# A helical minibinder against the VCH-CASS1 cassette protein

The starting design is a 92-residue helical minibinder that rests mainly on two of its helices. Its target is a bacterial integron cassette protein containing the VCH-CASS1 domain.

Target sequence: MGRAKHHPGNVDGVILALTGAIVWKKDADPIEPMGSEGDKKNVLWVKFNGIRYAFSYNHTARTVELRKDRTDGAVLYSFSNATPYADIISAFDTLRP

Starting binder: SKLLKAVEALISSGGKISKKQVLKVFFKLAKYLEDNPEDFDFLIDAFIKLTAKVDSTGDDDDDDDITAIIAILFGFAFSDNPEKYEKFLKKL

The predicted pose of the binder on its target:
Amino acid sequence: MGRAKHHPGNVDGVILALTGAIVWKKDADPIEPMGSEGDKKNVLWVKFNGIRYAFSYNHTARTVELRKDRTDGAVLYSFSNATPYADIISAFDTLRP
Amino acid sequence: SKLLKAVEALISSGGKISKKQVLKVFFKLAKYLEDNPEDFDFLIDAFIKLTAKVDSTGDDDDDDDITAIIAILFGFAFSDNPEKYEKFLKKL
């Protein structure tokens, strides 16, 4: 549950960093107003280099997961407050060189 | 702090900033928030205002997208606290 200065349910630093990285690299297309997999409510769909990706939250690991085109299956990247910002940059450079 | 004053000056300027420059500022704000969680409300307000300074094609569409991105991603951070999430959304 974190340290005394931690705000349960508050913004983690990685969320701000990911927002910046998404703004930096996302395609110009508008984000999709709804997910492609039914009842998904906590999923961000973003296109990079013409390909659709899904950001979702893993409550157990407390990480943001990125998958290609789906909300299930292989996790391409996991992001947390422990993720070095250089790794975020590298991941997004891979998504859209 | 010096970072917050610099961010306020950037917000108040009449110019736009590049996406790469915004990324660098967002990383600094993210690190600042980790060390200063009590400044959350102020940092979110500054963050939203900074997204309006981004130099991009189709500014109206980008502003809507950025707001939606912020709303969804902070839904992750507030996933176990719907009352705080609702309060955050009203701020948007």
């Amino acid at each position: 549950m974190g340290r005394a200065k931690h705000h349960p349910g508050n913004v983690d630093g990685v969320i701000l960093a990911l927002t910046g990285a998404i703004v930096w690299k996302k395609d110009a297309d508008p984000i999709e107003p709804m997910g492609s997999e039914g009842d998904k409510k906590n999923v961000l769909w973003v296109k990079f280099n013409g390909i659709r990706y899904a950001f979702s939250y893993n409550h157990t690991a407390r990480t943001v997961e990125l998958r290609k085109d789906r909300t299930d299956g292989a996790v391409l990247y996991s992001f947390s407050n422990a993720t070095p910002y250089a790794d975020i940059i590298s991941a997004f450079d891979t998504l859209r060189p | 702090s010096k970072l917050l004053k610099a961010v306020e000056a950037l917000i108040s300027s009449g110019g736009k900033i590049s996406k790469k420059q915004v990324l660098k500022v967002f990383f600094k704000l993210a690190k600042y928030l980790e060390d200063n969680p009590e400044d959350f409300d102020f940092l979110i307000d500054a963050f939203i205002k900074l997204t309006a300074k981004v130099d991009s094609t189709g500014d109206d569409d980008d502003d809507d997208d950025i707001t939606a991105i912020i709303a969804i991603l902070f839904g992750f951070a507030f996933s176990d606290n719907p009352e705080k999430y609702e309060k955050f959304l009203k701020k948007l």

Binder helix 2 lies along the target helix spanning G13 to W24, and its F27 reaches target Y85, I88 and I89. Binder helix 4 sits between that target helix and neighboring strands, with D65 forming a salt bridge to target K26. All structures and outcomes here are computed predictions of the interface, not measurements.

Substitutions are always in the binder, and each mutant is built from and compared with the running best.

## The hydrophobic core and its neighbors

What happens with K to W at position 19, A to W at position 30 and F to L at position 78?

Result: The modelled interaction gets much weaker. Binder W19 loses the lysine's packing on target V23 and W24, while W30 spreads from target G13 onto D12 and N81. Position 78 has no lasting contact either way. The pose shifts and binder L23 loses target G20, A21 and W24, perhaps because the added bulk displaces helix 2.

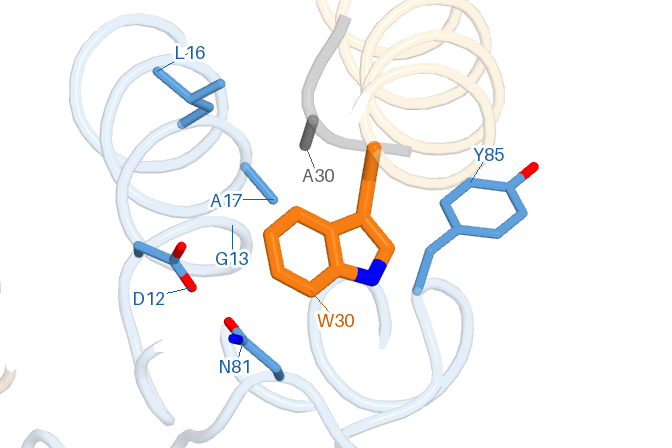
A to W at position 30 near target D12, G13, N81 and Y85, with the old side chain gray, the new one orange and target residues blue. These views use one predicted model apiece and draw its polar contacts as dashes; a bond that most other predictions lack is treated as absent in the text.

What about I to V at position 72, in helix 4?

Result: This mutant outperforms the start in silico and becomes the running best. Isoleucine packs on target L44; valine keeps that contact and adds N42 and V43. Being one carbon smaller, it may let the helix settle closer to the strand.

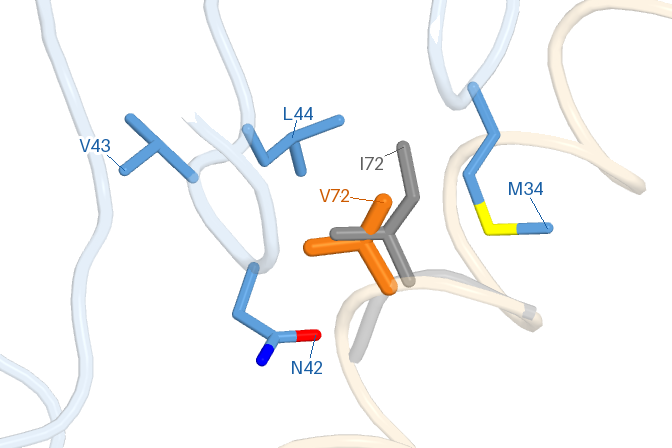
I to V at position 72, beside target N42, V43 and L44.

How does F to L at position 26 fare?

Result: It is expected to reduce affinity sharply. Binder F26 lies on target T19 and G20, whereas leucine only grazes L16 and G20. Glycine leaves a flat patch on a helix, which a broad ring probably covers better.

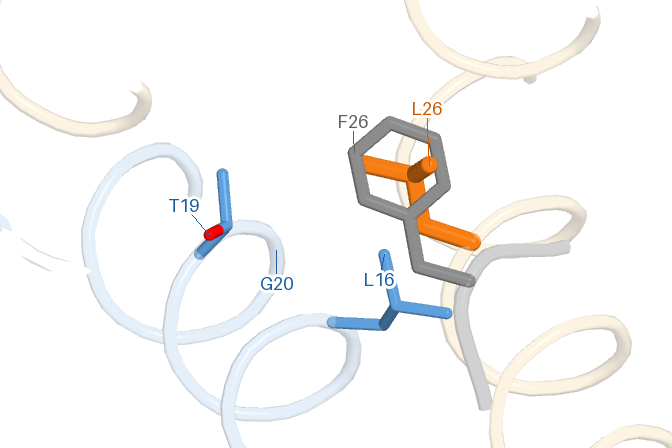
F to L at position 26, with target L16, T19 and G20.

What follows from F to Y at position 27, F to N at position 47 and F to L at position 76?

Result: The mutant scores far below the running best, and its placement cannot be predicted reliably. Previously, binder F27 packed on target A17, Y85, I88 and I89, F47 on L16 and T19, and F76 on N42, F55, S56, Y57 and V64. Three hydrophobic anchors become more polar or smaller together, so none can be blamed alone.

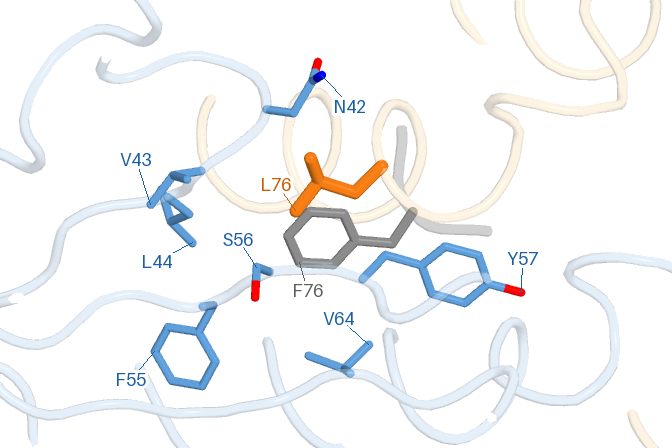
F to L at position 76, with target N42, F55, S56, Y57 and V64.

## Around target D12, Y85 and the strands

Where do A to G at position 30, K to F at position 31 and F to Q at position 40 lead?

Result: The combination is computed to be unfavorable. Binder G30 gives up alanine's packing on target G13 and Y85, merely brushing the latter. F31 trades a backbone hydrogen bond to target Y85 for packing on Y85 and I89, and Q40 hydrogen-bonds to target D12, where phenylalanine packed. Their separate effects are unresolved.

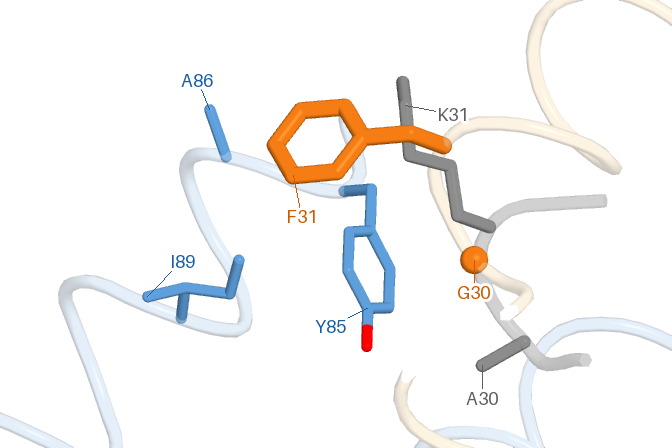
A to G at position 30 and K to F at position 31 near target Y85 and I89, with the old binder laid onto the new pose.

And L to Q at position 29, D to E at position 59 and A to N at position 77?

Result: The mutant underperforms in silico. Binder positions 29 and 59 have little target contact before or after. Alanine at 77 packs on target D12, while asparagine adds hydrogen bonds along N10, V11 and D12. Meanwhile binder L23 loses target A21 and W24, a loss the new polar bonds may not repay.

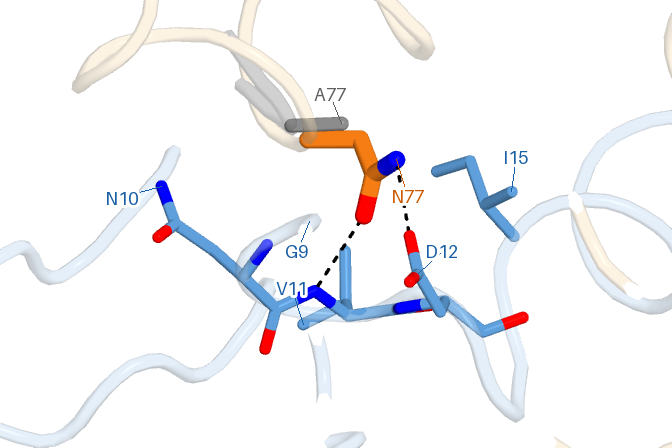
A to N at position 77, with target G9, N10, V11, D12 and I15.

What comes of V to I at position 22, F to H at position 27 and L to R at position 29?

Result: Predicted binding becomes far weaker. Binder positions 22 and 29 contribute little direct contact. H27 hydrogen-bonds to target Y85 and touches G20 and W24, but abandons phenylalanine's contacts with A17, I88 and I89. A polar ring plausibly suits that greasy patch poorly, though this substitution is not isolated.

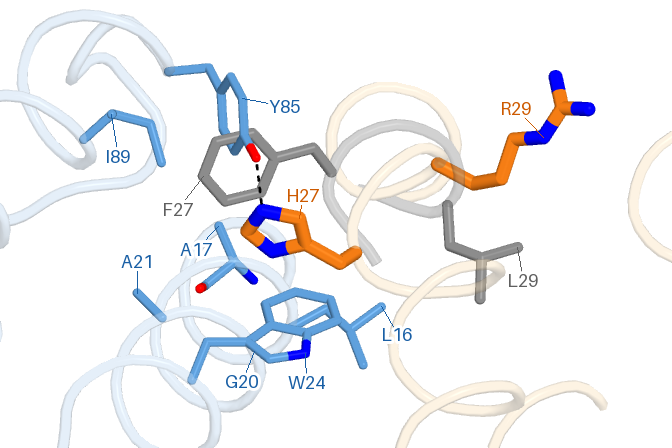
F to H at position 27 and L to R at position 29, with target L16, A17, G20, W24, Y85 and I89.

How about L to V at position 23, D to Y at position 65 and F to I at position 76?

Result: These score far below the running best, with no dependable binding arrangement. Binder L23 had covered target G20, A21 and W24, D65 had paired with K26, and F76 had rested on the strands. Shortening two hydrophobic side chains while removing a salt bridge may leave too little to fix the pose.

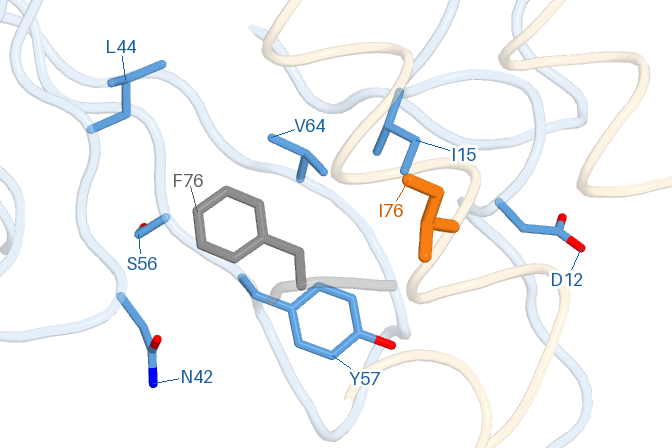
F to I at position 76 near target N42, S56, Y57 and V64, with the mutant laid onto the earlier design's pose.

## The rim and outer surface

What does E to K at position 34 do?

Result: The modelled interaction is essentially unchanged, and the running best stays. In this background the glutamate has no persistent partner, and lysine only skims target N81. Charge seems to matter little here.

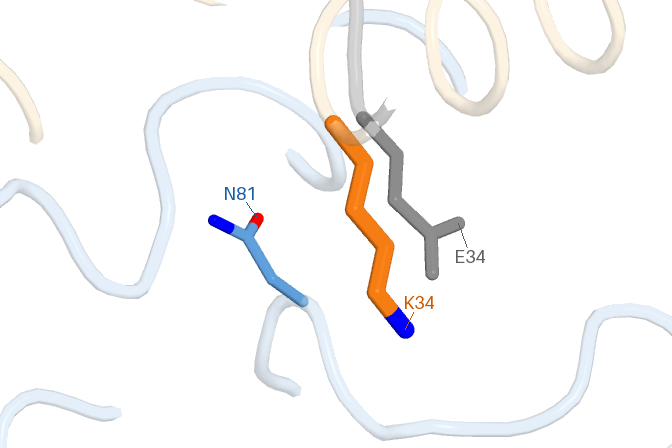
E to K at position 34, beside target N81.

What is the effect of A to Y at position 68?

Result: The modelled interaction gets weaker. Binder A68 packs on target I31, and tyrosine extends to P33 and L44 as well. The contacts do not explain the decline, although a large ring might crowd helix 4.

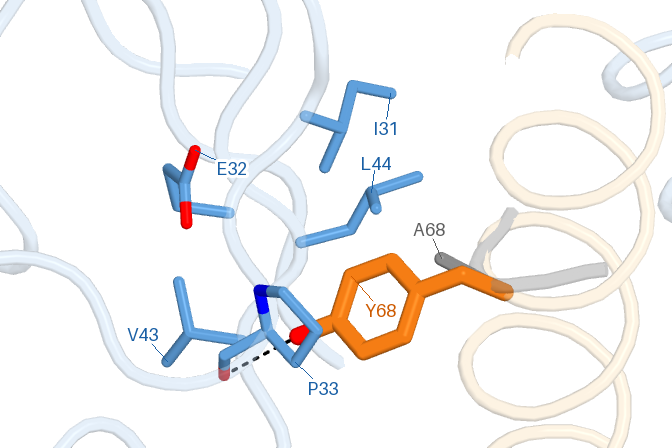
A to Y at position 68, with target I31, P33 and L44.

What happens with K to R at position 2, A to G at position 30 and E to K at position 38?

Result: This set is expected to enhance affinity and becomes the running best. Binder positions 2 and 38 make no lasting target contact. Glycine at 30 replaces packing on target G13 and Y85 with light touches on G13 and L16, while binder L23 gains A17 and I89. Removing the methyl group may reseat helix 2, but this mutant alone cannot establish that.

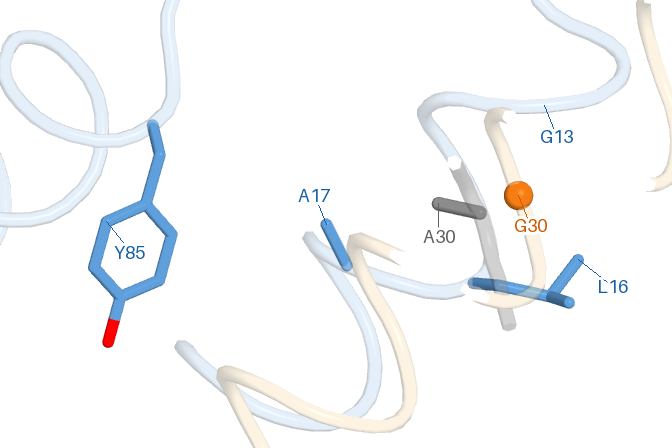
A to G at position 30, with target G13, L16, A17 and Y85.

What about E to K at position 83, in helix 5?

Result: It scores level with the running best and is not kept. Neither side chain engages the target, which probably explains the indifference.

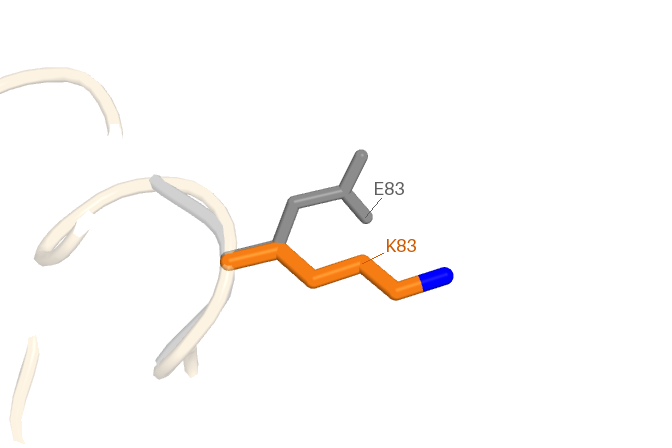
E to K at position 83, with no target residue near enough to draw.

## Along binder helix 2

How do K to A at position 19, L to Q at position 23 and K to N at position 31 fare?

Result: They are computed to be strongly unfavorable. Binder A19 keeps target W24 but loses V23. Q23 retains target G20 and W24 while losing A17, A21 and I89, as might be expected of a polar amide on a nonpolar surface. N31 drops the lysine's hydrogen bond to the backbone of target N81.

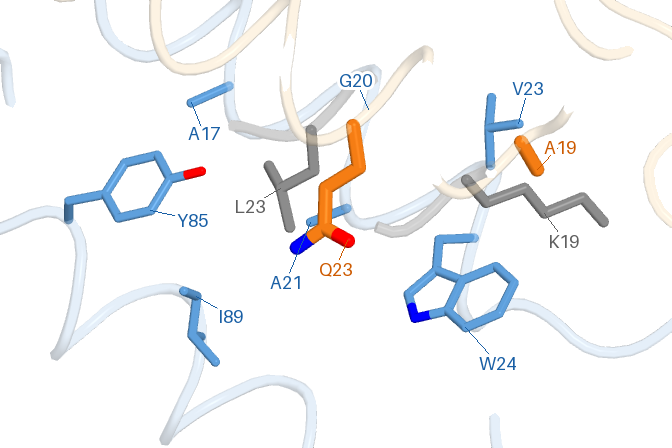
L to Q at position 23 and K to A at position 19, with target A17, G20, A21, V23, W24 and I89.

And K to A at position 19 by itself?

Result: It underperforms in silico, though less severely than the triple mutant. Here alanine keeps target V23 and loses W24. Lysine's long hydrocarbon stem apparently spans both, which a methyl group cannot.

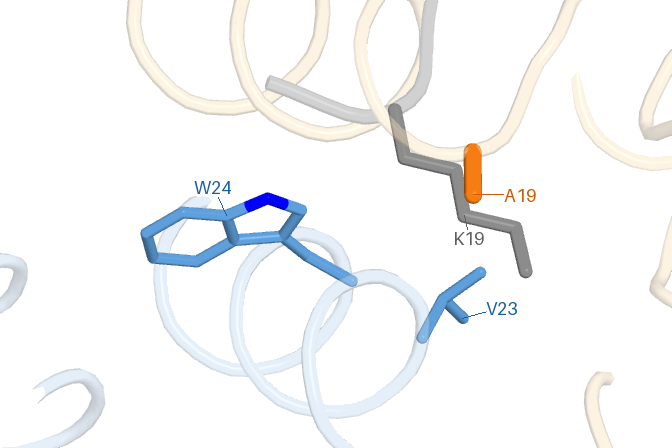
K to A at position 19, with target V23 and W24.

What follows from K to N at position 31, E to K at position 34 and A to K at position 52?

Result: The mutant scores far below the running best. Binder N31 packs on target Y85 instead of bonding to the N81 backbone. K34 takes up that bond but loses the glutamate's present contact with target G13, and position 52 stays out of contact. Binder L23, K24 and F26 also shed contacts, suggesting a disturbed helix 2.

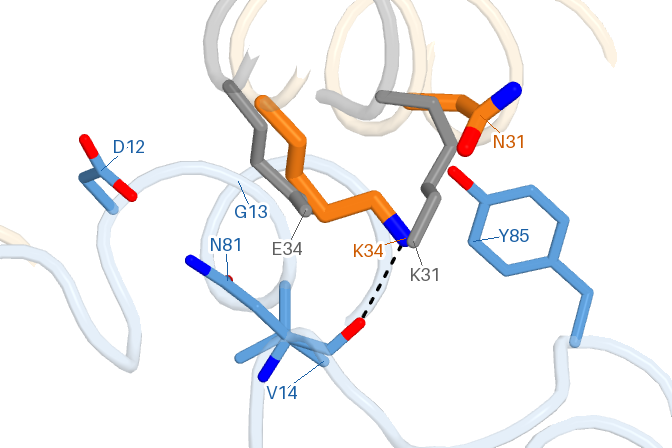
E to K at position 34 and K to N at position 31, with target G13, N81 and Y85.

What comes of L to Q at position 23, F to L at position 26 and S to D at position 79?

Result: The modelled interaction weakens. Binder Q23 again loses target A17, A21 and I89, and L26 shifts from L16 to T19 while keeping G20. D79 keeps serine's packing on target Y57 and adds a hydrogen bond to H59. That bond may soften the loss, but it is not tested alone.

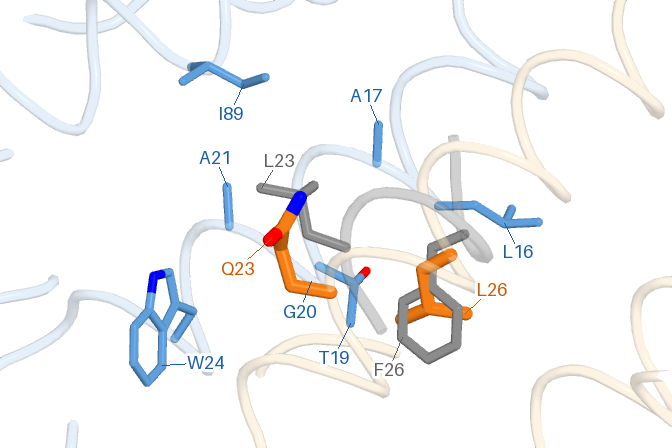
L to Q at position 23 and F to L at position 26, with target L16, A17, T19, G20, A21, W24 and I89.

What does G to A at position 30 do?

Result: It is expected to reduce affinity greatly. Alanine packs on target G13 and Y85, where glycine made only light contact with G13 and L16, yet binder L23 loses A17 and I89. This reversal isolates position 30 and supports glycine's role in the earlier gain: even a methyl group seems to prop helix 2 out of place.

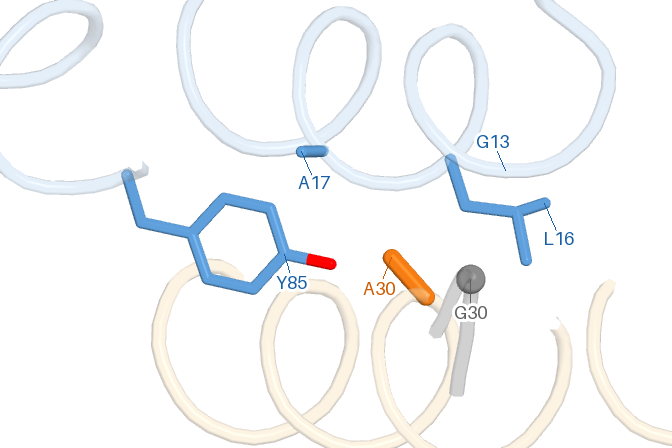
G to A at position 30, with target G13, L16, A17 and Y85.

How does L to M at position 29 fare?

Result: It underperforms by a wide margin in silico. Both side chains only brush target L16, so direct contact does not explain this. Binder K19, K20 and L23 each lose a contact, and K19 nears the like-charged target K25, hinting at an indirect effect on helix placement.

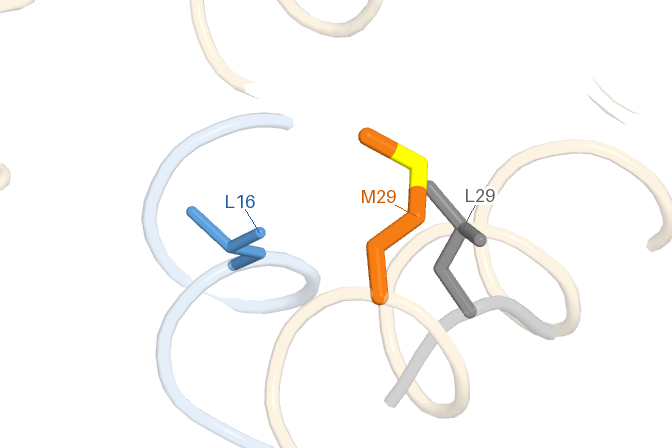
L to M at position 29, beside target L16.

## The whole interface

The overall best design carries K to R at position 2, A to G at position 30, E to K at position 38 and I to V at position 72. It scores far above the start, and its interface is confidently predicted.

Final binder: SRLLKAVEALISSGGKISKKQVLKVFFKLGKYLEDNPKDFDFLIDAFIKLTAKVDSTGDDDDDDDITAIIAVLFGFAFSDNPEKYEKFLKKL

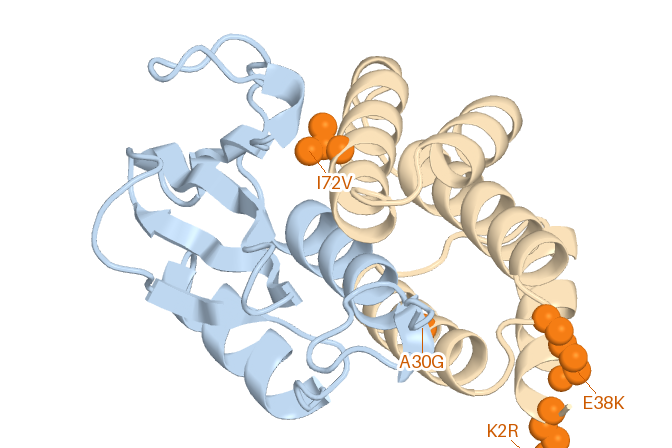
The final complex, with the target pale blue, the binder pale orange and side chains that differ from the start as orange spheres.

The predictions favor a close hydrophobic fit along the target helix. On binder helix 2, that means lysine's long stem at 19 across target V23 and W24, leucine at 23 over A17, G20 and A21, and phenylalanine at 26 over L16 and G20. Binder F27 reaches target Y85 and I88, and F47 covers L16 and T19.

On binder helix 4, I69, L73 and F74 supply nonpolar packing, F76 rests on the target strands, and D65 pairs with target K26. The preferences at 23, 27, 47, 65 and 76 come only from combined substitutions, while 69, 73 and 74 are never varied.

The models prefer small residues where the fit appears tight: glycine at binder position 30, alanine at 68 and valine at 72. They tolerate charge reversal at 34 and 83 when made singly. They disfavor adding bulk at the tight sites, replacing L29, and shrinking the hydrophobic anchors or making them polar, even when new hydrogen bonds appear.